Shaping a nanobody against superoxide dismutase

The surface of superoxide dismutase that this nanobody covers is made of helices and short loops, with hydrophobic side chains set among polar and charged ones. All structures and binding outcomes described here are computed predictions, and none has been measured.

Target sequence: MKSHSSTYIIAAAAAIFSFTSATTVDAHCQVPCGIYSDDTVLKDLHTHQATIAKAMQQINELSKDANKNANQLTRWVNNKEEHATKIQETMSQYFLAQRLKLDEKESNKESYLKKLTLSHEIIVLAMKCKQGTDTGNAEKLHKAIDAFTTAYTAK

Starting nanobody: EVQLLESGGGEVQPGGSLRLSCAASGFTLSGGQSSWYRQAPGKQREWVSVILFEDLILYAESVKGRFTISRDNAKNTLYLQMSSLRAEDTAVYYCAKRTIEFFLPGRTYWGQGTLVTVKP

Folding the sequences together gives this model.
């Protein structure tokens, strides 16, 4: 009962417009393709990364007078973690689960492996961004998302 | 199973000191947010102190300079050293942990609380 119930469902109902039913089930649906595009999802990844980077900058600046800024600091910390989680959800639930097709594993092996490798890197870097405010991790995440976008949109 | 267990509460005279402990099991205290809150009779629960990440420490203005938060990662225990205690510090003190999860929003776990009474 513990950790399971609150996790997705909450995150899921809002973040997972993937399921066609509003909030009636415990499962997440596949993203309906009619109103989403890869361009929108890729743009959202970049926006999440930019928000993480801004959050780190704000945390580092506000930490100069941390106790005076405690409420604002805590909100930026939570915000950074939430946007990093959204990147991980997108990489796993949208790209890995739905857009990197298994038949490409043989028909377009080099491209498939590159996207797979970058997806793993993005997920790990997003976790590093949750764990602290080292702006180098946000920079690496930015570069990994750019590289994924290039690989994903190449013909 | 995740648990947070507070101890060290009790009665103390004004100006006295107490050390609260919060032992964690089922997860590590490093990272995330490790906090103390308190709730005085008839009042809402209020934040007292937090460790963010590894070492960014924040205090509520009302306790700054009198309370010290610390964490012992080897013992997986959070501490609150309270000194120069005043009657208004009387409250039930709660340990809280907000975790960092890989694919999920962080979760907040609460202890059961330990009572601190500062005699008038």
């Amino acid at each position: 009962m513990k950790s399971h119930s609150s996790t997705y469902i909450i995150a899921a109902a809002a973040a997972i417009f993937s399921f066609t039913s509003a909030t009636t089930v415990d499962a997440h649906c596949q993203v309906p393709c009619g109103i989403y595009s890869d361009d929108t999802v890729l743009k959202d990844l970049h926006t999440h990364q930019a928000t993480i980077a801004k959050a780190m900058q704000q945390i580092n600046e506000l930490s100069k007078d941390a106790n005076k800024n405690a409420n604002q600091l805590t909100r930026w910390v939570n915000n950074k973690e939430e946007h990093a989680t959204k990147i991980q959800e997108t990489m796993s639930q949208y790209f890995l689960a739905q857009r990197l097709k298994l038949d490409e594993k043989e028909s377009n092996k080099e491209s498939y492996l590159k996207k797979l490798t970058l997806s793993h890197e993005i997920i790990v870097l997003a976790m590093k961004c949750k764990q602290g405010t080292d702006t180098g991790n946000a920079e690496k995440l930015h570069k990994a998302i750019d590289a994924f976008t290039t690989a994903y949109t190449a013909k | 199973e995740v648990q947070l267990l507070e101890s060290g509460g009790g009665e103390v005279q004004p100006g006295g000191s107490l050390r609260l402990s919060c032992a964690a099991s089922g997860f590590t205290l490093s990272g995330g947010q490790s906090s103390w809150y308190r709730q005085a009779p008839g009042k809402q629960r209020e934040w007292v102190s937090v460790i963010l990440f590894e070492d960014l420490i924040l205090y509520a203005e009302s306790v700054k300079g009198r309370f010290t938060i610390s964490r012992d990662n080897a013992k997986n225990t959070l501490y609150l050293q309270m000194s120069s205690l005043r009657a208004e510090d009387t409250a039930v003190y709660y340990c809280a942990k907000r975790t960092i999860e890989f694919f999920l929003p962080g979760r907040t776990y609460w202890g059961q609380g330990t009572l601190v009474t500062v005699k008038p």

Numbering runs sequentially along each chain and follows no antibody scheme. At the start, the binder's CDR1 reaches target N78, while CDR2 and nearby framework residues cover the stretch from target S63 to K80. CDR2 also meets target Q131 to T133, and CDR3 lies against target Q88, I123, M127, K130 and Q131. Each mutant is made from the best design so far and compared with it.

The first mutant carries R98→Y, I100→Y and R107→L, all in CDR3. Binder R98 grazes target N78 and E81, I100 rests against target M127, K130 and Q131, and R107 has no steady partner. The combination is likely a large setback. No reliable binding pose emerges, so contacts cannot show which substitution is responsible.

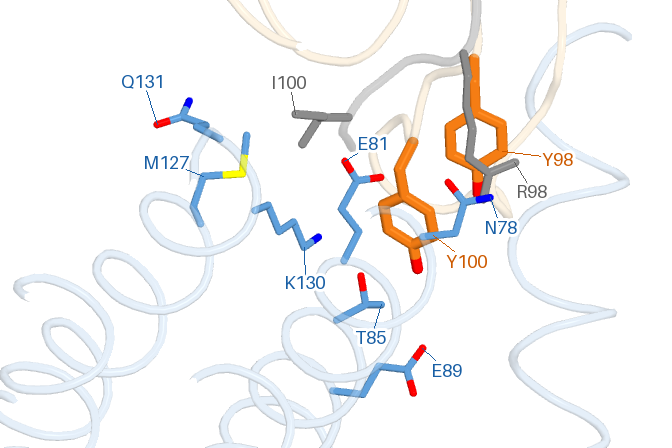
Binder I100→Y and R98→Y, laid onto the earlier pose near target E81, M127 and K130, with old side chains gray, new ones orange and target residues blue. The close-ups each come from a single predicted structure, whose polar contacts are dashed; only those that persist from model to model count as bonds in the text.

P105→N replaces a CDR3 proline that only brushes target T85. This mutant should bind about as well as the starting design, which is retained. The asparagine hydrogen-bonds to T85, but the pose shifts, and binder E101 loses its backbone hydrogen bond to target K130. Gains and losses across the interface appear to cancel.

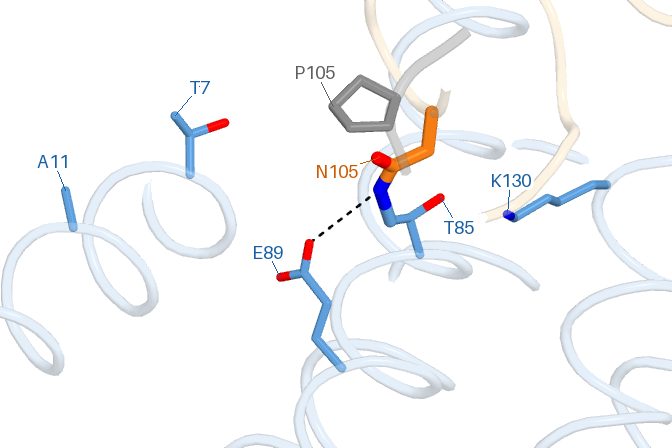
Binder P105→N near target T85, E89 and K130.

Next come Q33→R in CDR1 and I100→L in CDR3. The glutamine hydrogen-bonds to target N78, and the isoleucine lies against target M127, K130 and Q131. Predicted binding is judged better, and both substitutions are carried forward. R33 keeps the bond to N78 and adds a salt bridge to target E81, which now also pairs with binder R98. L100 trades target M127 for E81. Surrounding this glutamate with positive charge is a plausible source of the gain, although neither substitution is tested alone.

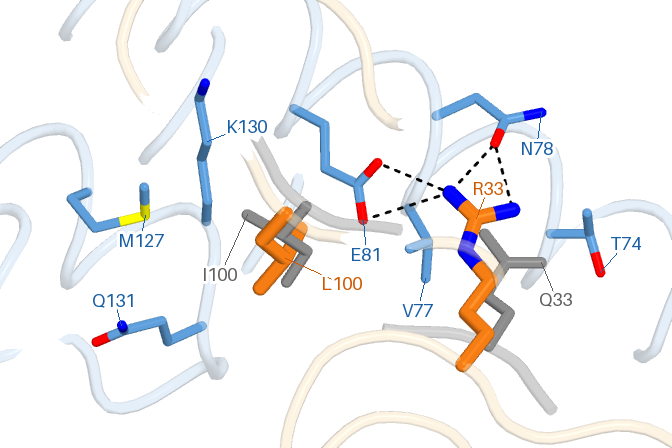
Binder Q33→R and I100→L near target N78, E81, M127 and K130.

F103→H and L104→S alter neighbors in CDR3. F103 packs against target Q88, S92 and I123 and makes a backbone hydrogen bond to Q88, while L104 skims target T85 and K130. The pair is likely a large setback. H103 holds on to Q88 but loses S92 and I123, and S104 remains peripheral. Loss of the phenyl ring's packing is the most evident explanation, though the serine may contribute.

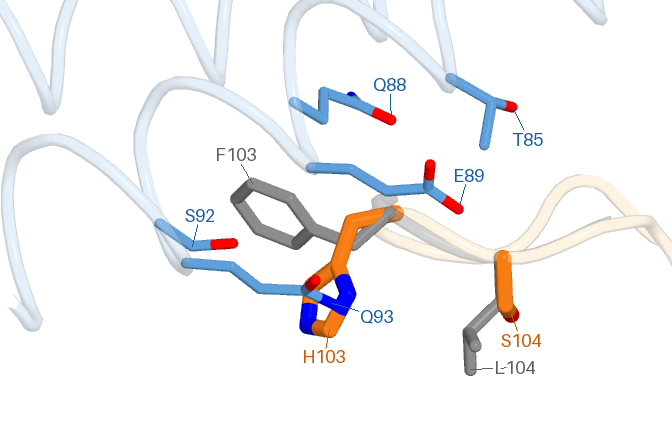
Binder F103→H and L104→S near target T85, Q88 and S92, with the old binder laid onto the new pose.

Another mutant combines R33→L, L100→Y and F102→S. R33 bonds to target N78 and E81, L100 contacts target E81, K130 and Q131, and F102 in CDR3 covers target I123 and M127. The mutant is expected to bind far less tightly. It cannot be placed on the target with confidence, perhaps because it removes a salt bridge and a hydrophobic contact while adding bulk at position 100.

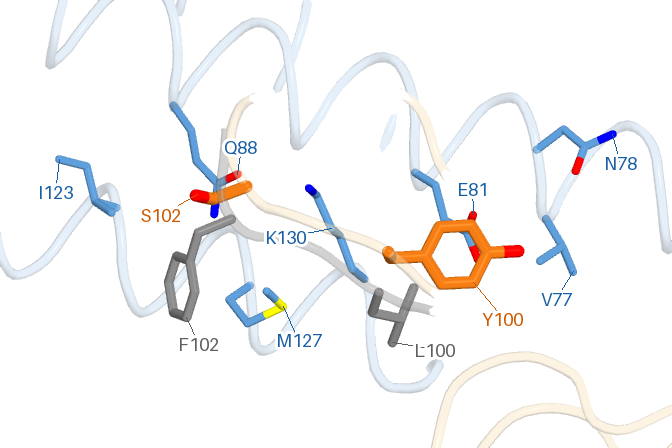
Binder L100→Y and F102→S, laid onto the earlier pose near target E81, I123 and M127.

P105→N is now made in the design containing R33 and L100, where the proline still only brushes target T85. Predicted binding is judged far worse. N105 hydrogen-bonds to T85 and touches target K130, but the pose moves. Binder F102 leaves target I123 and M127, and binder E101 loses its backbone bond to K130. The new bond apparently cannot repay the disturbance to the loop.

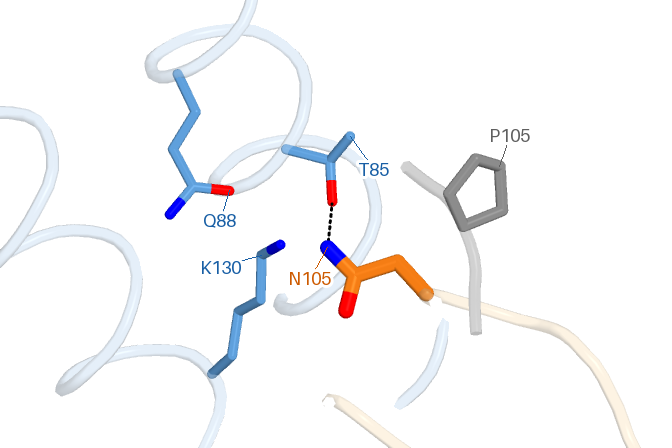
Binder P105→N near target T85, Q88 and K130.

F102→M replaces the ring that covers target I123 and M127. The substitution is likely a wash, and phenylalanine stays. Methionine reaches the same residues, which suggests that a sizable hydrophobic side chain can serve here without being aromatic.

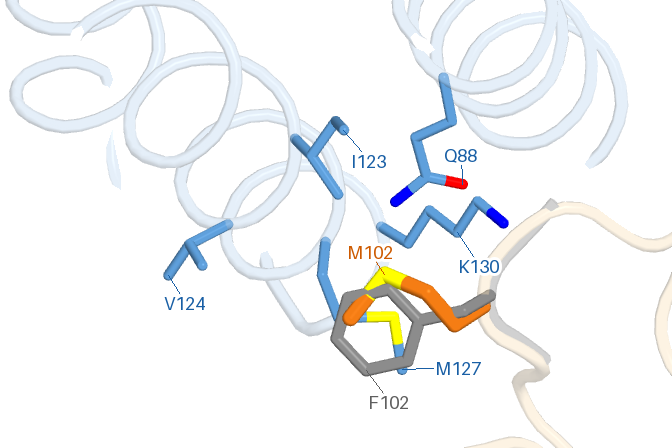
Binder F102→M near target I123, V124 and M127.

F53→S, F102→I and F103→H change three phenylalanines. F53, in CDR2, sits among target V77, K80, Q131, G132 and T133, while the CDR3 pair spans target Q88, S92, I123 and M127. This mutant is predicted to bind much less tightly. No dependable pose is found. Too much hydrophobic packing has probably gone, but the cost cannot be divided among the substitutions.

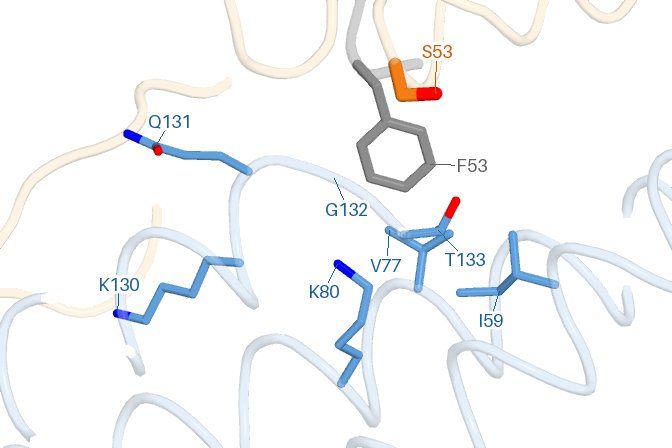
Binder F53→S, laid onto the earlier pose near target V77, K80 and Q131 to T133.

F53→P changes only the ring lodged between target V77 and K80 and the Q131 to T133 segment. Computed binding is judged far worse. Proline makes only glancing contacts and the pose shifts, bringing binder E54 against target G132 and T133. The large ring seems to anchor CDR2, although proline may also distort the backbone.

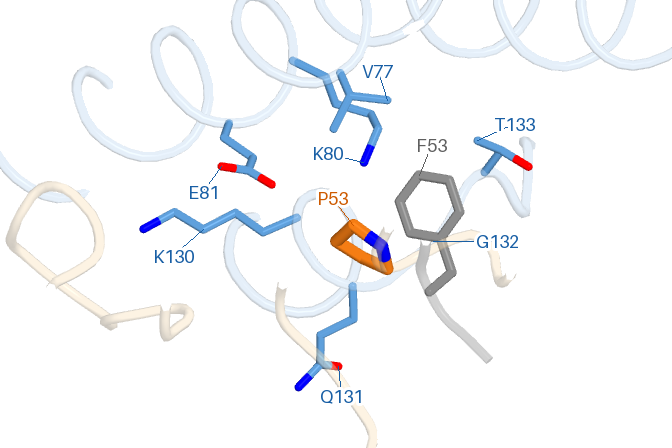
Binder F53→P near target V77, K80, G132 and T133.

F102→M and P105→N are then combined, replacing the ring on target I123 and M127 and the proline beside target T85. Together they are likely a large setback. In a shifted pose, M102 lies on target Q88 and E89, and N105 finds no steady partner. Since methionine alone is tolerated and N105 alone is harmful in this background, removing the proline is the likelier cause.

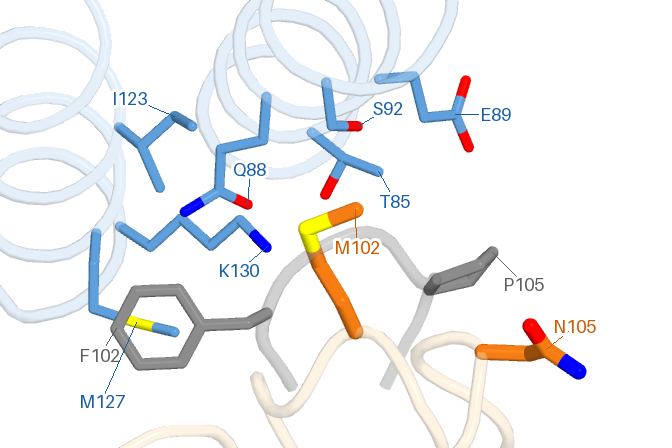
Binder F102→M and P105→N near target T85, Q88, E89 and M127.

L104→R replaces a CDR3 leucine that skims target T85 and K130. The mutant is expected to bind more tightly and becomes the best design so far. R104 makes a backbone hydrogen bond to K130. Such a bond does not require arginine, so the contacts explain the gain only partly. A charged side chain may suit this lightly contacting position and help the loop settle.

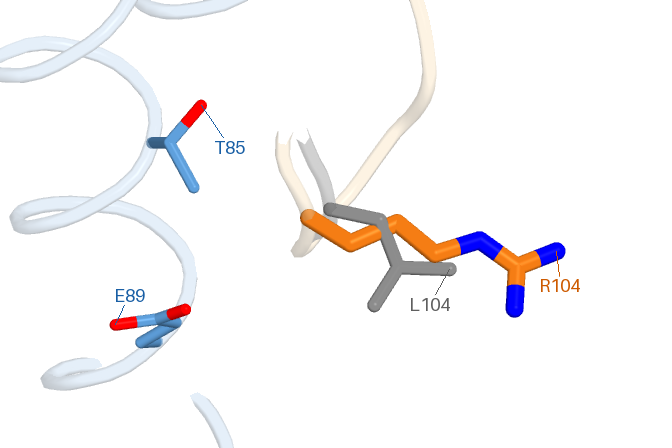
Binder L104→R near target T85 and E89.

R33→Q, L52→F and F102→I alter all three CDRs. R33 engages target N78 and E81, L52 in CDR2 grazes target V77, and F102 covers target I123 and M127. Predicted binding is judged worse. F52 gains packing against target T74 and V77, but Q33 cannot form the salt bridge, I102 reaches only M127, and binder R104 loses its bond to target K130. These losses presumably outweigh the new packing.

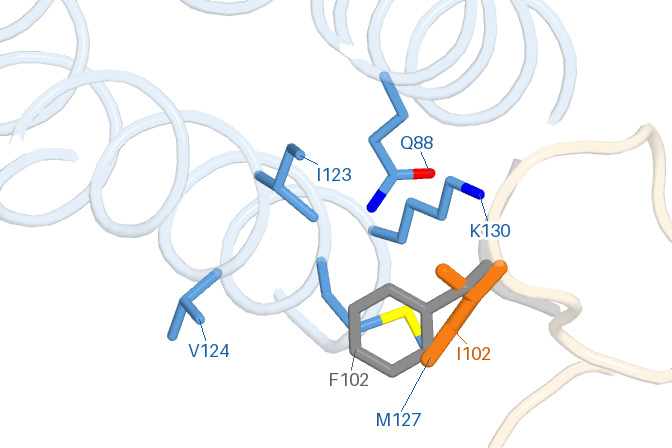
Binder F102→I near target I123, V124 and M127.

The next mutant carries L58→P, L100→N and F103→H. L58, in CDR2, rests on target A66 and A70, L100 on target E81, K130 and Q131, and F103 on target Q88, S92 and I123. The set is likely a large setback. P58 preserves its contacts, whereas N100 scarcely reaches the target and H103 again loses S92 and I123. The polar replacements in CDR3 are therefore the main suspects.

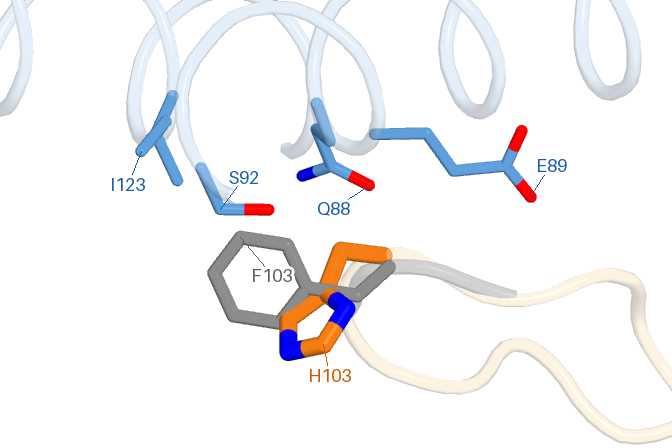
Binder F103→H near target Q88, S92 and I123.

P105→N is tried with R104 present, the proline again lying at the edge of target T85. The mutant should bind about as well as the best design so far, and it is not kept. N105 packs against T85 and hydrogen-bonds to it, and binder R104 adds a backbone bond to the same threonine. The contacts do not explain why these additions bring no clear gain.

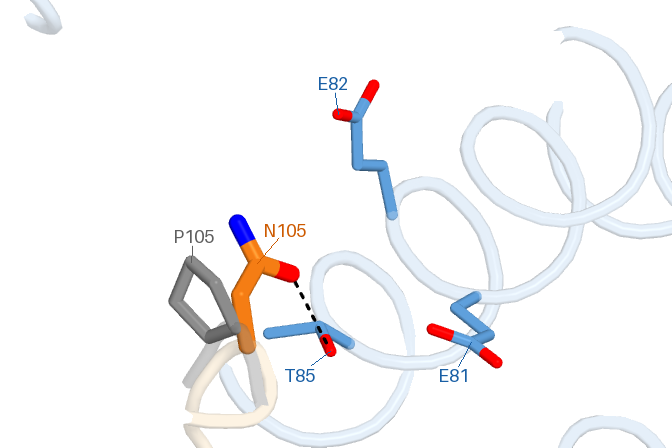
Binder P105→N near target E81, E82 and T85, with the old binder laid onto the new pose.

R33→Q and L100→I restore two starting residues, accompanied by E101→S in CDR3. R33 bonds to target N78 and E81, L100 touches target E81, K130 and Q131, and E101 has a backbone bond to K130. Modelled binding is judged far worse. S101 keeps that bond, but neither Q33 nor I100 engages E81. This again points to the importance of target E81, although losing the charge at binder position 101 may also matter.

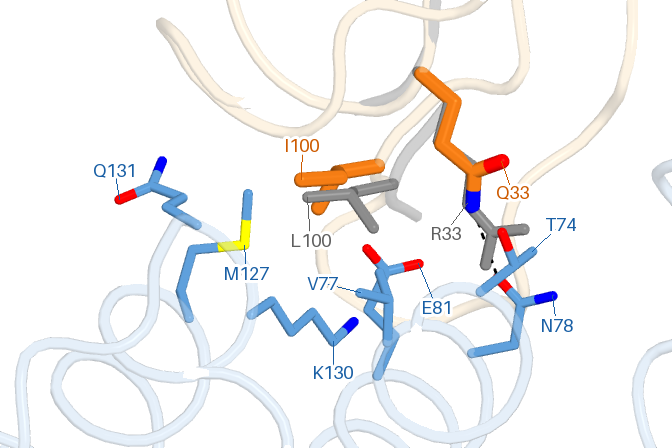
Binder L100→I and R33→Q near target N78, E81 and M127, with the old binder laid onto the new pose.

L52→F, L58→A and P105→N are made together. L52 grazes target V77, L58 rests on target A66 and A70, and P105 brushes target T85. The combination is likely an improvement, and all three are carried forward. F52 spreads over target L73, T74 and V77. A58 keeps A66, while binder framework residue W47 settles against A70. N105 packs against target E82 and T85, and both it and the backbone of binder R104 hydrogen-bond to T85. A larger residue at 52 and a smaller one at 58 may fit this surface better, but no single substitution can take the credit.

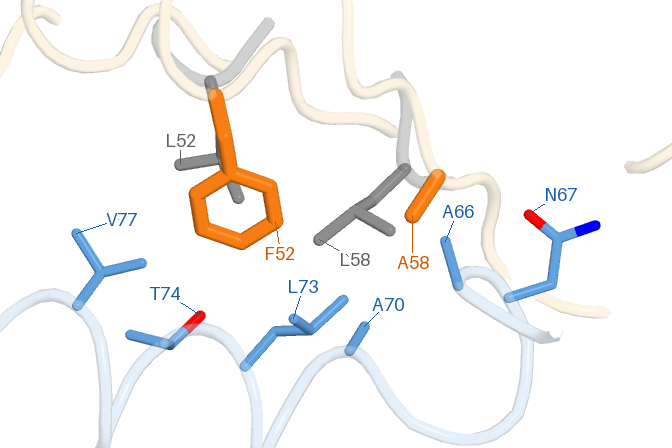
Binder L58→A and L52→F near target A66, A70, L73, T74 and V77.

S34→A changes a CDR1 residue with no steady target contact, and A58→L changes the alanine resting on target A66. This mutant is predicted to bind less tightly. L58 regains target A70, but binder L56 loses target S63. Leucine may crowd CDR2 now that F52 is present, though an indirect effect of A34 cannot be excluded.

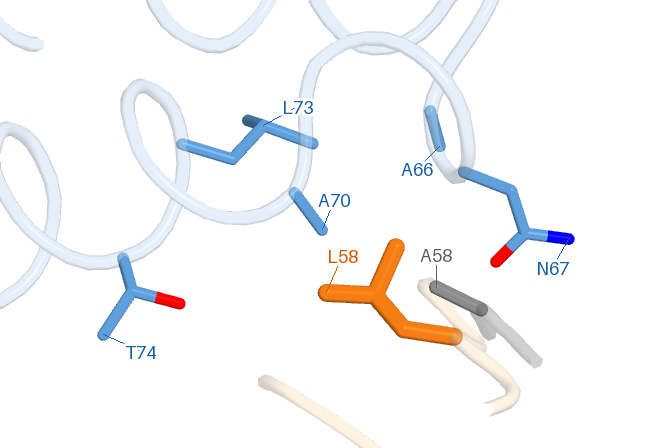
Binder A58→L near target A66, A70 and L73.

The best design overall thus carries Q33→R, L52→F, L58→A, I100→L, L104→R and P105→N. Its predicted binding is far better than that of the starting nanobody, and its interface is modelled with confidence.

Final nanobody: EVQLLESGGGEVQPGGSLRLSCAASGFTLSGGRSSWYRQAPGKQREWVSVIFFEDLIAYAESVKGRFTISRDNAKNTLYLQMSSLRAEDTAVYYCAKRTLEFFRNGRTYWGQGTLVTVKP

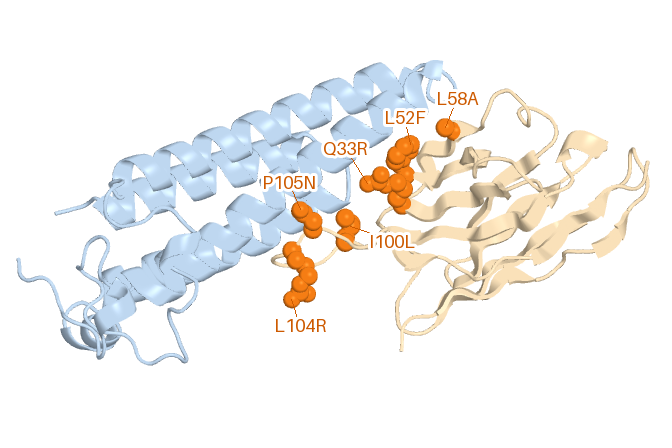
The final complex, with the target pale blue, the binder pale orange and side chains that differ from the start shown as orange spheres.

The predictions favor a binder that meets target E81 with positive charge and covers the flanking surface with hydrophobic side chains. Binder R33 and R98 supply the charge, with L100 packed alongside. In CDR2, F53 bridges target V77 and K80 to the segment around G132, and F52 covers target L73, T74 and V77 in company with a small residue at binder position 58. In CDR3, position 102 suits phenylalanine or methionine against target I123 and M127, position 103 suits phenylalanine against target Q88, S92 and I123, and position 104 does better with arginine than leucine.

The predictions disfavor proline at binder position 53, along with combinations that remove R33, put tyrosine or asparagine at 100, shrink 102 or put histidine at 103. Asparagine at 105 depends on its surroundings: it is present in the best design, but alone it is neutral or harmful. Its hydrogen bond to target T85 appears acceptable only while the rest of CDR3 stays seated on target I123 and M127.